Refining a nanobody against a Bacillota GNAT family acetyltransferase

The surface covered by the starting nanobody was a helical stretch near the C-terminal end of the target sequence, a GNAT family acetyltransferase from Bacillota. Small and hydrophobic side chains lay there among charged and polar ones. Every structure here was computed, and every statement about binding rests on a prediction of the interface rather than a measurement.

Target sequence: MNELFIPTLHTFAMNNLFTGSCGAFRFRAEPKVVMATPKEVDFAQSTIVAEFWHGPFCYEKSEMEGKEIFPMTEEGRLAMKAWLESKV

Starting nanobody: QVQLVETGGGLVQPGGSLRLSCTASGFISKYGYMTWYRQAPGKQRELVAVILTENGRANYTDSVRGRFTISRDNTKNMVYLQMNSLKPEDTAVYYCNVSRSNSWGQGTQVTVSS

The two are predicted to dock like this:
């Protein structure tokens, strides 16, 4: 019952920050993209930083309850999803 | 450097089941998560499942969701993959790994064929 929506790996590779919620639970997944070339992401060096809190305030006005860093790979994305879901 | 030994593969008919085991040479609890990957001949190694070592919460790729179950035993330093409703497209060598490792075991062959 606590399945979260996490965007695709491509979304993070395009340097798009994502925030989401499930009831009072809130999270922020911020890509840290490293480029291997002007057109190509260096997935070995890139990461996603995930943070969570329980509402009601936005990220900037809240104290984070946890933070983890995941590789920018499909395994990292799925591990991040599982980790966030375990904190709801 | 952790060493990983995969076992439990075999030949099975479509619709059948297999349980794979992965023995790690060190404490799996020191890693954030463990994975199963698979690789068919001529294809890239692809992710199958992840499991958090802390609490056993898992996630799966869409192709196996609902059919495969990853589990772990921190005290035995083992990870398992229960595979049900097997299909010919599940035929591959299966590998386990710890988070952020580029070091692989020999894998275990799973063949699904009538």
């Amino acid at each position: 019952m606590n399945e979260l929506f996490i965007p695709t790996l491509h979304t993070f590779a395009m340097n798009n920050l994502f925030t989401g919620s499930c009831g009072a639970f809130r999270f922020r997944a911020e890509p840290k993209v490293v480029m291997a070339t002007p057109k190509e992401v260096d997935f070995a060096q890139s990461t996603i930083v995930a943070e969570f809190w329980h509402g009601p305030f936005c990220y900037e006005k809240s104290e984070m309850e946890g933070k983890e860093i995941f590789p920018m790979t499909e395994e990292g994305r799925l591990a991040m999803k599982a980790w966030l879901e375990s904190k709801v | 450097q952790v060493q990983l030994v995969e076992t439990g593969g075999g030949l099975v008919q479509p619709g059948g089941s297999l349980r794979l085991s992965c023995t790690a040479s060190g404490f799996i609890s020191k890693y954030g998560y463990m994975t199963w990957y698979r690789q068919a001949p001529g294809k890239q190694r692809e992710l199958v499942a992840v499991i958090l070592t802390e609490n056993g919460r898992a996630n799966y790729t869409d192709s196996v969701r609902g059919r495969f179950t990853i589990s772990r035993d921190n005290t035995k330093n083992m990870v398992y993959l229960q595979m049900n409703s097997l299909k010919p497209e599940d035929t591959a060598v299966y590998y386990c790994n710890v988070s952020r490792s580029n070091s692989w075991g020999q894998g275990t062959q799973v063949t699904v064929s009538s």

Residues are numbered sequentially along each chain, not by an antibody scheme. In the starting model, the binder's Y33 and Y37 hydrogen-bonded to the target's E75, while its CDR2 loop lay along the helix from E75 to K87. Each trial changed one binder residue in the baseline, the best design so far.

Trial 1. Y33M, in CDR1, was predicted to bind much more weakly. The tyrosine had hydrogen-bonded to the target's E75 and packed against E75 and A79, whereas the variant had no reliable pose. Methionine has neither a ring nor a hydroxyl to offer a carboxylate, which may explain the loss.

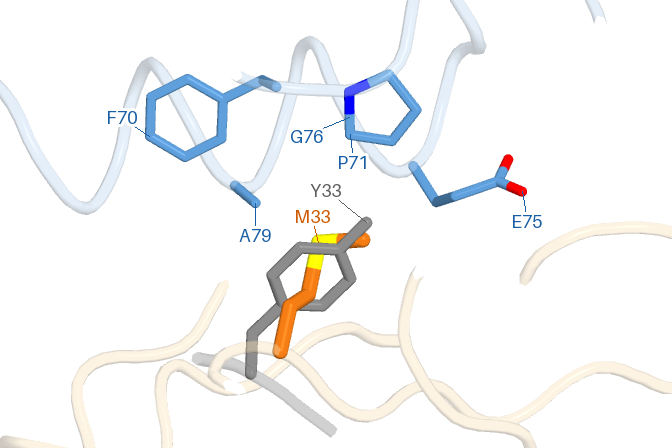
Y33M near the target's F70, P71, E75, G76 and A79, with the old side chain gray, the new one orange and target residues blue. The close-ups each come from a single predicted structure, whose polar contacts are dashed; the text follows the consensus of the predictions, so the two can differ.

Trial 2. With V50H in CDR2, the nanobody was far less likely to bind, by the model. Valine had rested against the target's E75 and L78, and the histidine variant could not be placed with confidence. A larger, polar ring probably fitted poorly so close to the helix.

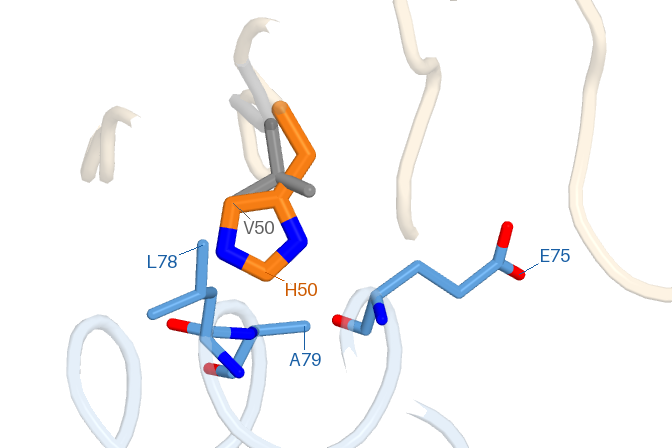
V50H, laid onto the earlier design's pose, with the target's E75, L78 and A79.

Trial 3. The CDR3 change S101N was predicted to bind much worse. The serine had made no steady contact with the target, yet the variant lacked a dependable pose. The contacts did not explain this result.

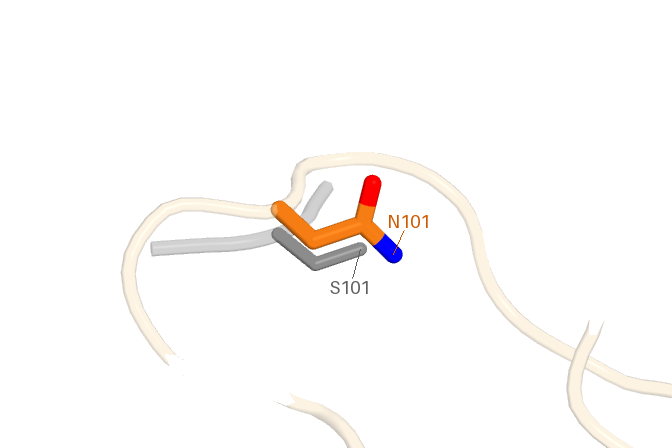
S101N, with no target residue close enough to be drawn.

Trial 4. Much weaker binding was predicted for L52F in CDR2. Leucine had packed against the target's A82 and W83, and phenylalanine left the pose uncertain. Both are hydrophobic, so the trouble probably lay in the size and rigidity of the ring.

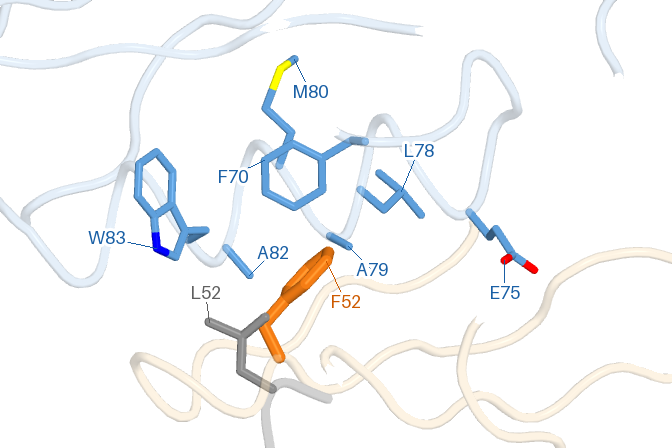
L52F, laid onto the earlier design's pose, near target residues including A79, A82 and W83.

Trial 5. R57D, also in CDR2, made binding far less likely, by the model. Arginine had lain across the target's A82, E85 and S86 and formed a salt bridge with E85. No trustworthy pose emerged with aspartate, whose short, negative side chain would lose that reach and could repel E85.

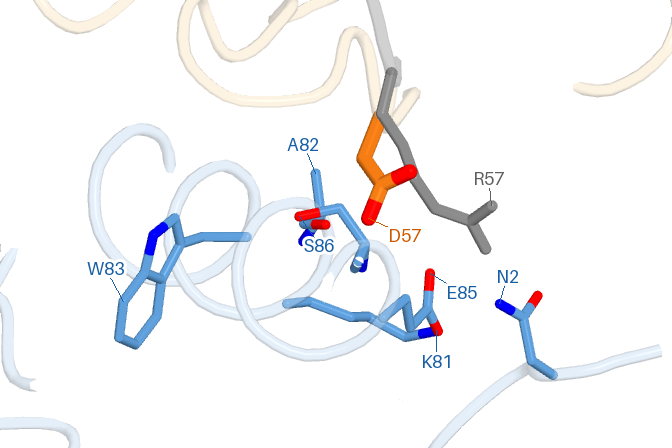
R57D, laid onto the earlier design's pose, near target residues including A82, E85 and S86.

Trial 6. The CDR1 variant T35M was predicted to bind worse. Methionine packed against the target's E75 as threonine had, but the binder's Y33 lost its hydrogen bond to that glutamate. A new hydrogen bond from the binder's N59 to the backbone of the target's L78 apparently did not compensate. The longer side chain may have disturbed the arrangement around E75.

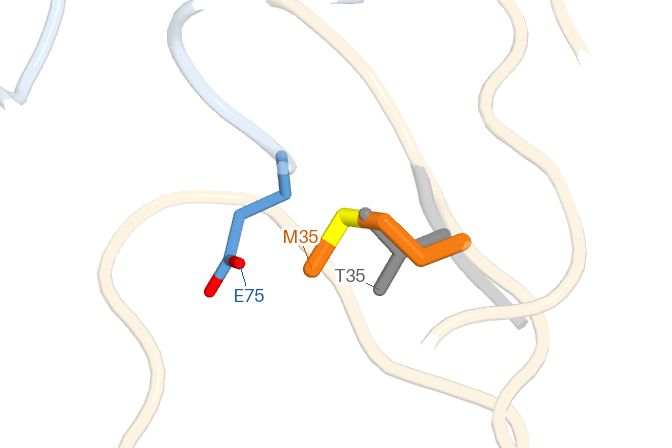
T35M beside the target's E75.

Trial 7. N59R, in CDR2, was predicted to bind far more weakly. Asparagine had packed against the target's L78, while the arginine variant found no convincing pose. Its length, or its positive charge near the target's K81, may have been unwelcome.

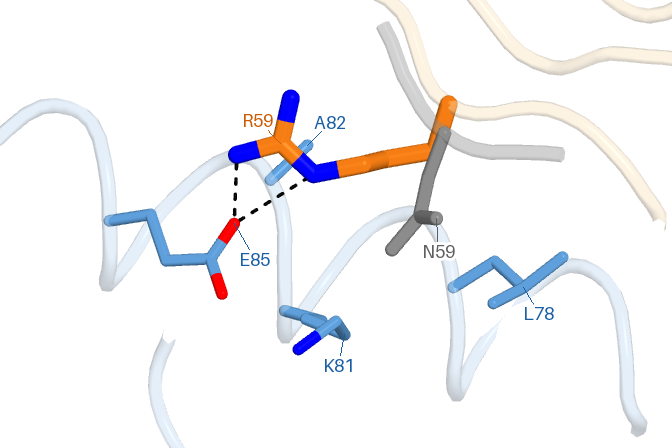
N59R with the target's L78, K81, A82 and E85.

Trial 8. For N59Y, the prediction was much worse binding. Asparagine's contact with the target's L78 gave way to an uncertain pose, perhaps because a broad, stiff ring could not settle against this part of the helix.

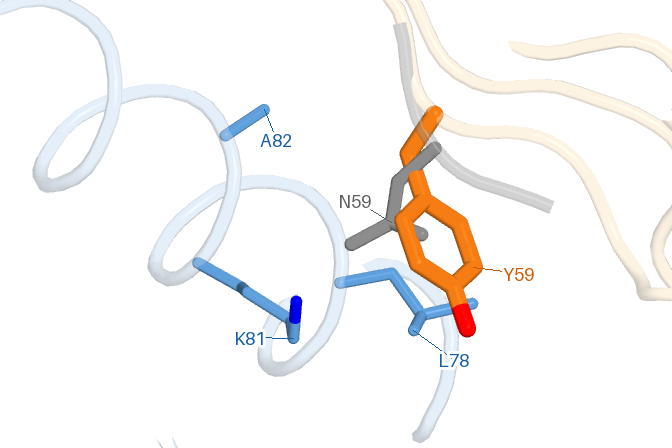
N59Y with the target's L78, K81 and A82.

Trial 9. N59Q was predicted to bind much more tightly. Glutamine kept the contact with the target's L78, added packing against K81 and A82, and hydrogen-bonded to E85. One extra methylene seemed to give the neutral amide enough reach, without arginine's charge or tyrosine's bulk. Elsewhere, the backbone of the binder's R100 gained a hydrogen bond to the target's E75, while the binder's R57 gave up its packing on A82 and E85 and its salt bridge. N59Q was carried forward into the baseline.

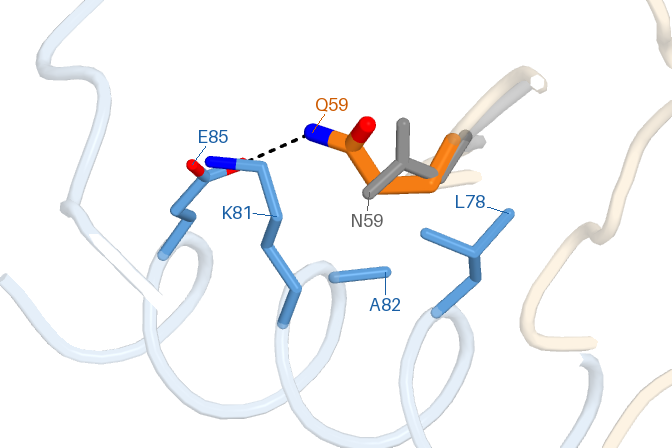
N59Q with the target's L78, K81, A82 and E85.

Trial 10. T53S, in CDR2, left the nanobody less likely to bind, by the model. Neither residue touched the target steadily. However, the binder's T35 lost its packing on the target's E75, and the binder's R100 lost both its contact with P71 and its backbone hydrogen bond to E75. Threonine's methyl group may have helped support the binding surface from within.

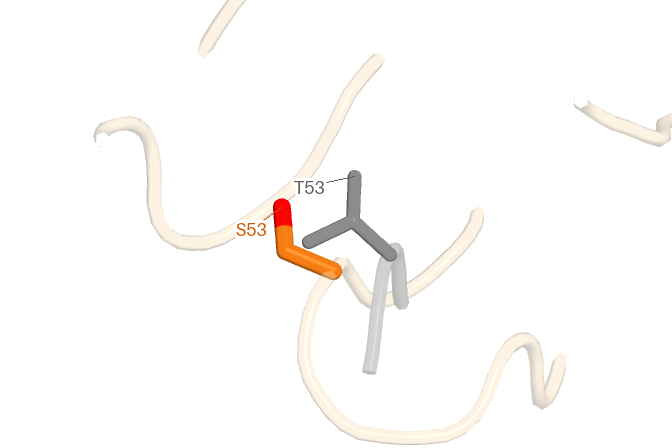
T53S, with no target residue near enough to be shown.

Trial 11. V50Q was predicted to bind far worse. In this baseline, valine packed against the target's E75, L78 and A79. The variant adopted a different pose, with glutamine hydrogen-bonded to the backbone of the target's M35. The longer, polar side chain presumably did not suit valine's snug site.

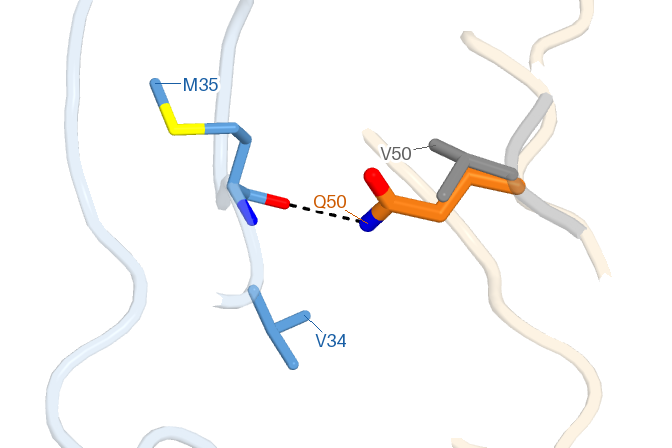
V50Q, with the old binder laid onto the new pose, beside the target's V34 and M35.

Trial 12. Predicted binding was much weaker with A58T in CDR2. Both residues only grazed the target's A82. The binder's Y33 gained packing on the target's P71, but its V50 lost contact with E75, and its R100 lost both the P71 contact and the backbone hydrogen bond to E75. The branched side chain may have shifted how the binder sat.

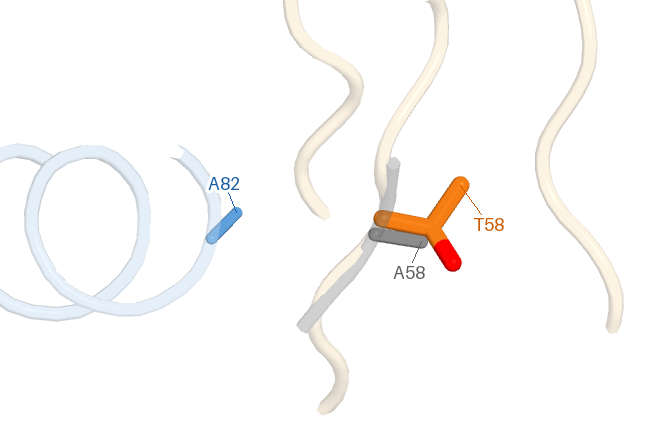
A58T beside the target's A82.

Trial 13. By the model, Y33R was far less likely to bind. Tyrosine's hydrogen bond to the target's E75 and its packing on E75 and A79 were replaced by no credible pose. Arginine can pair with glutamate, but this result and Y33M together suggested that the site needed tyrosine's particular shape and hydroxyl.

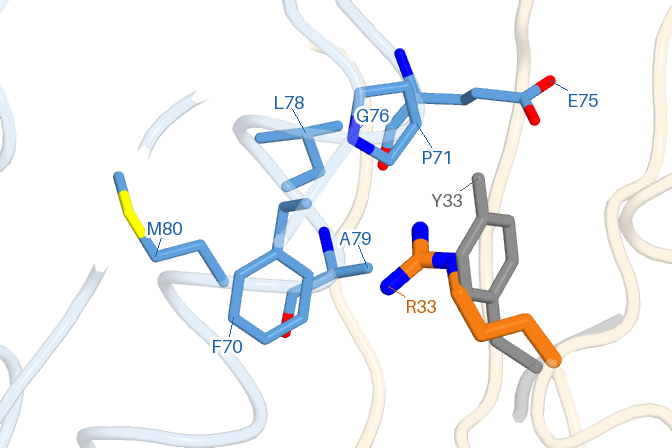
Y33R, laid onto the earlier design's pose, near target residues including P71, E75 and A79.

Trial 14. V50Y was predicted to bind much more weakly. Where valine had fitted against the target's E75, L78 and A79, tyrosine yielded no settled pose. Like histidine and glutamine, it is larger and more polar than valine, so either property could have been responsible.

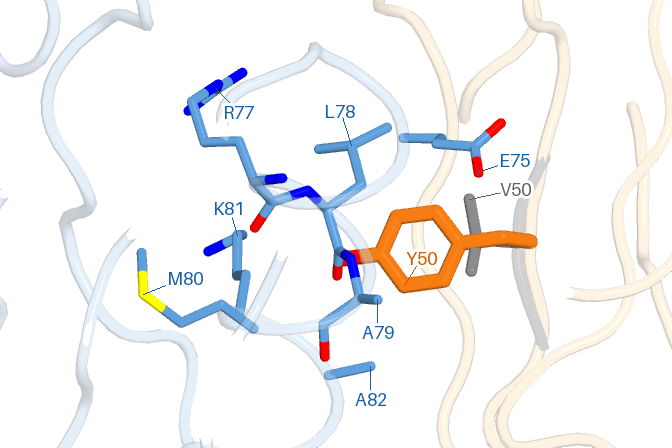
V50Y, laid onto the earlier design's pose, near target residues including E75, L78 and A79.

Trial 15. The CDR3 change R100W was predicted to bind better. Arginine had packed against the target's P71 and hydrogen-bonded to E75 through its backbone. Tryptophan lost that bond but spread across the target's T47, I69, F70 and P71, a largely hydrophobic strand surface beside the helix. Covering it with a broad aromatic side chain probably outweighed the lost bond. R100W joined N59Q in the baseline.

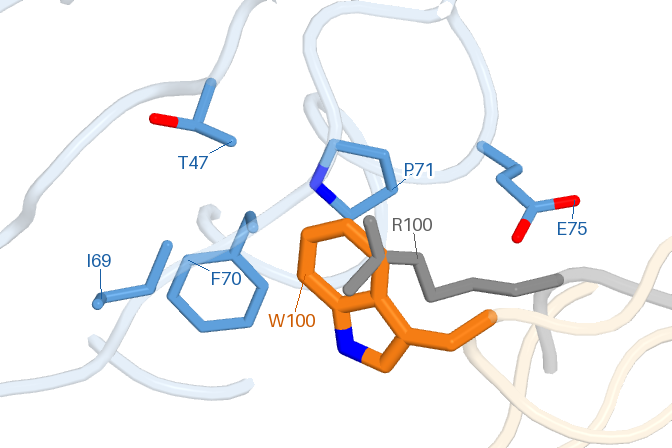
R100W with the target's T47, I69, F70, P71 and E75.

Trial 16. W100F was predicted to bind far more weakly than this baseline. Phenylalanine kept the contacts with the target's F70 and P71 but no longer reached T47 or I69. Aromatic character alone was apparently not enough, and the span of tryptophan's fused rings seemed to matter.

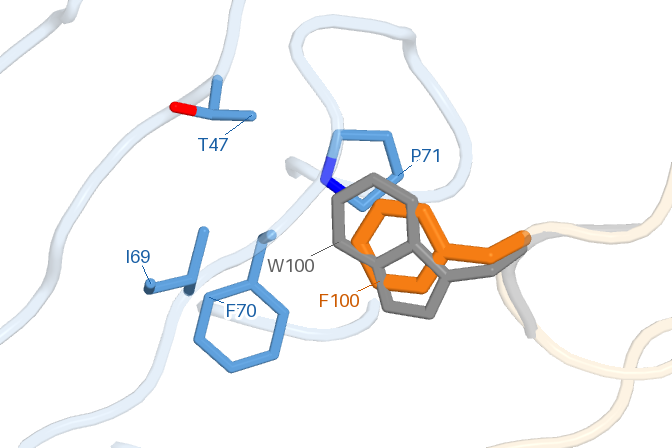
W100F with the target's T47, I69, F70 and P71.

The best design overall carried N59Q and R100W. It was predicted to bind far better than the starting nanobody, with a confidently modelled interface.

Final nanobody: QVQLVETGGGLVQPGGSLRLSCTASGFISKYGYMTWYRQAPGKQRELVAVILTENGRAQYTDSVRGRFTISRDNTKNMVYLQMNSLKPEDTAVYYCNVSWSNSWGQGTQVTVSS

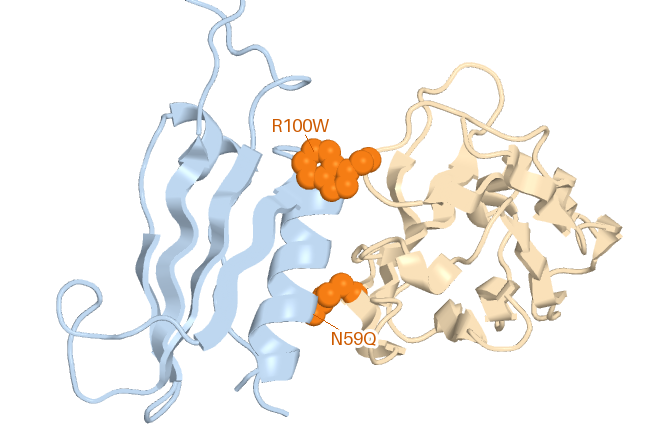
The whole final complex, with the target pale blue, the binder pale orange and the side chains that differ from the start as orange spheres.

For this target, the predictions favor a binder that surrounds E75 and follows the helix closely. In the final model, the binder's Y33 and Y37 hydrogen-bonded to that glutamate, with T35 and L47 packed against it. Compact aliphatic side chains suited the middle of the helix, with the binder's V50 on the target's A79 and its L52 on A82 and W83. The far end took polar partners: the binder's E54 formed a salt bridge with K87, N55 hydrogen-bonded to S86, and R57 bonded to the backbone of E85. Of the residues in this paragraph, Y37, L47, E54 and N55 were never varied, so their roles rest on modelled contacts alone.

The predictions also favor glutamine at binder position 59, reaching from the target's L78 to E85, and tryptophan at 100, covering the strand surface. They argue against extra bulk at 35, 50 and 52, arginine or tyrosine at 59, aspartate at 57, a smaller ring at 100, and replacing Y33. The binder's T53, A58 and S101 also seem best retained, since even modest changes there weakened predicted binding despite little or no contact with the target.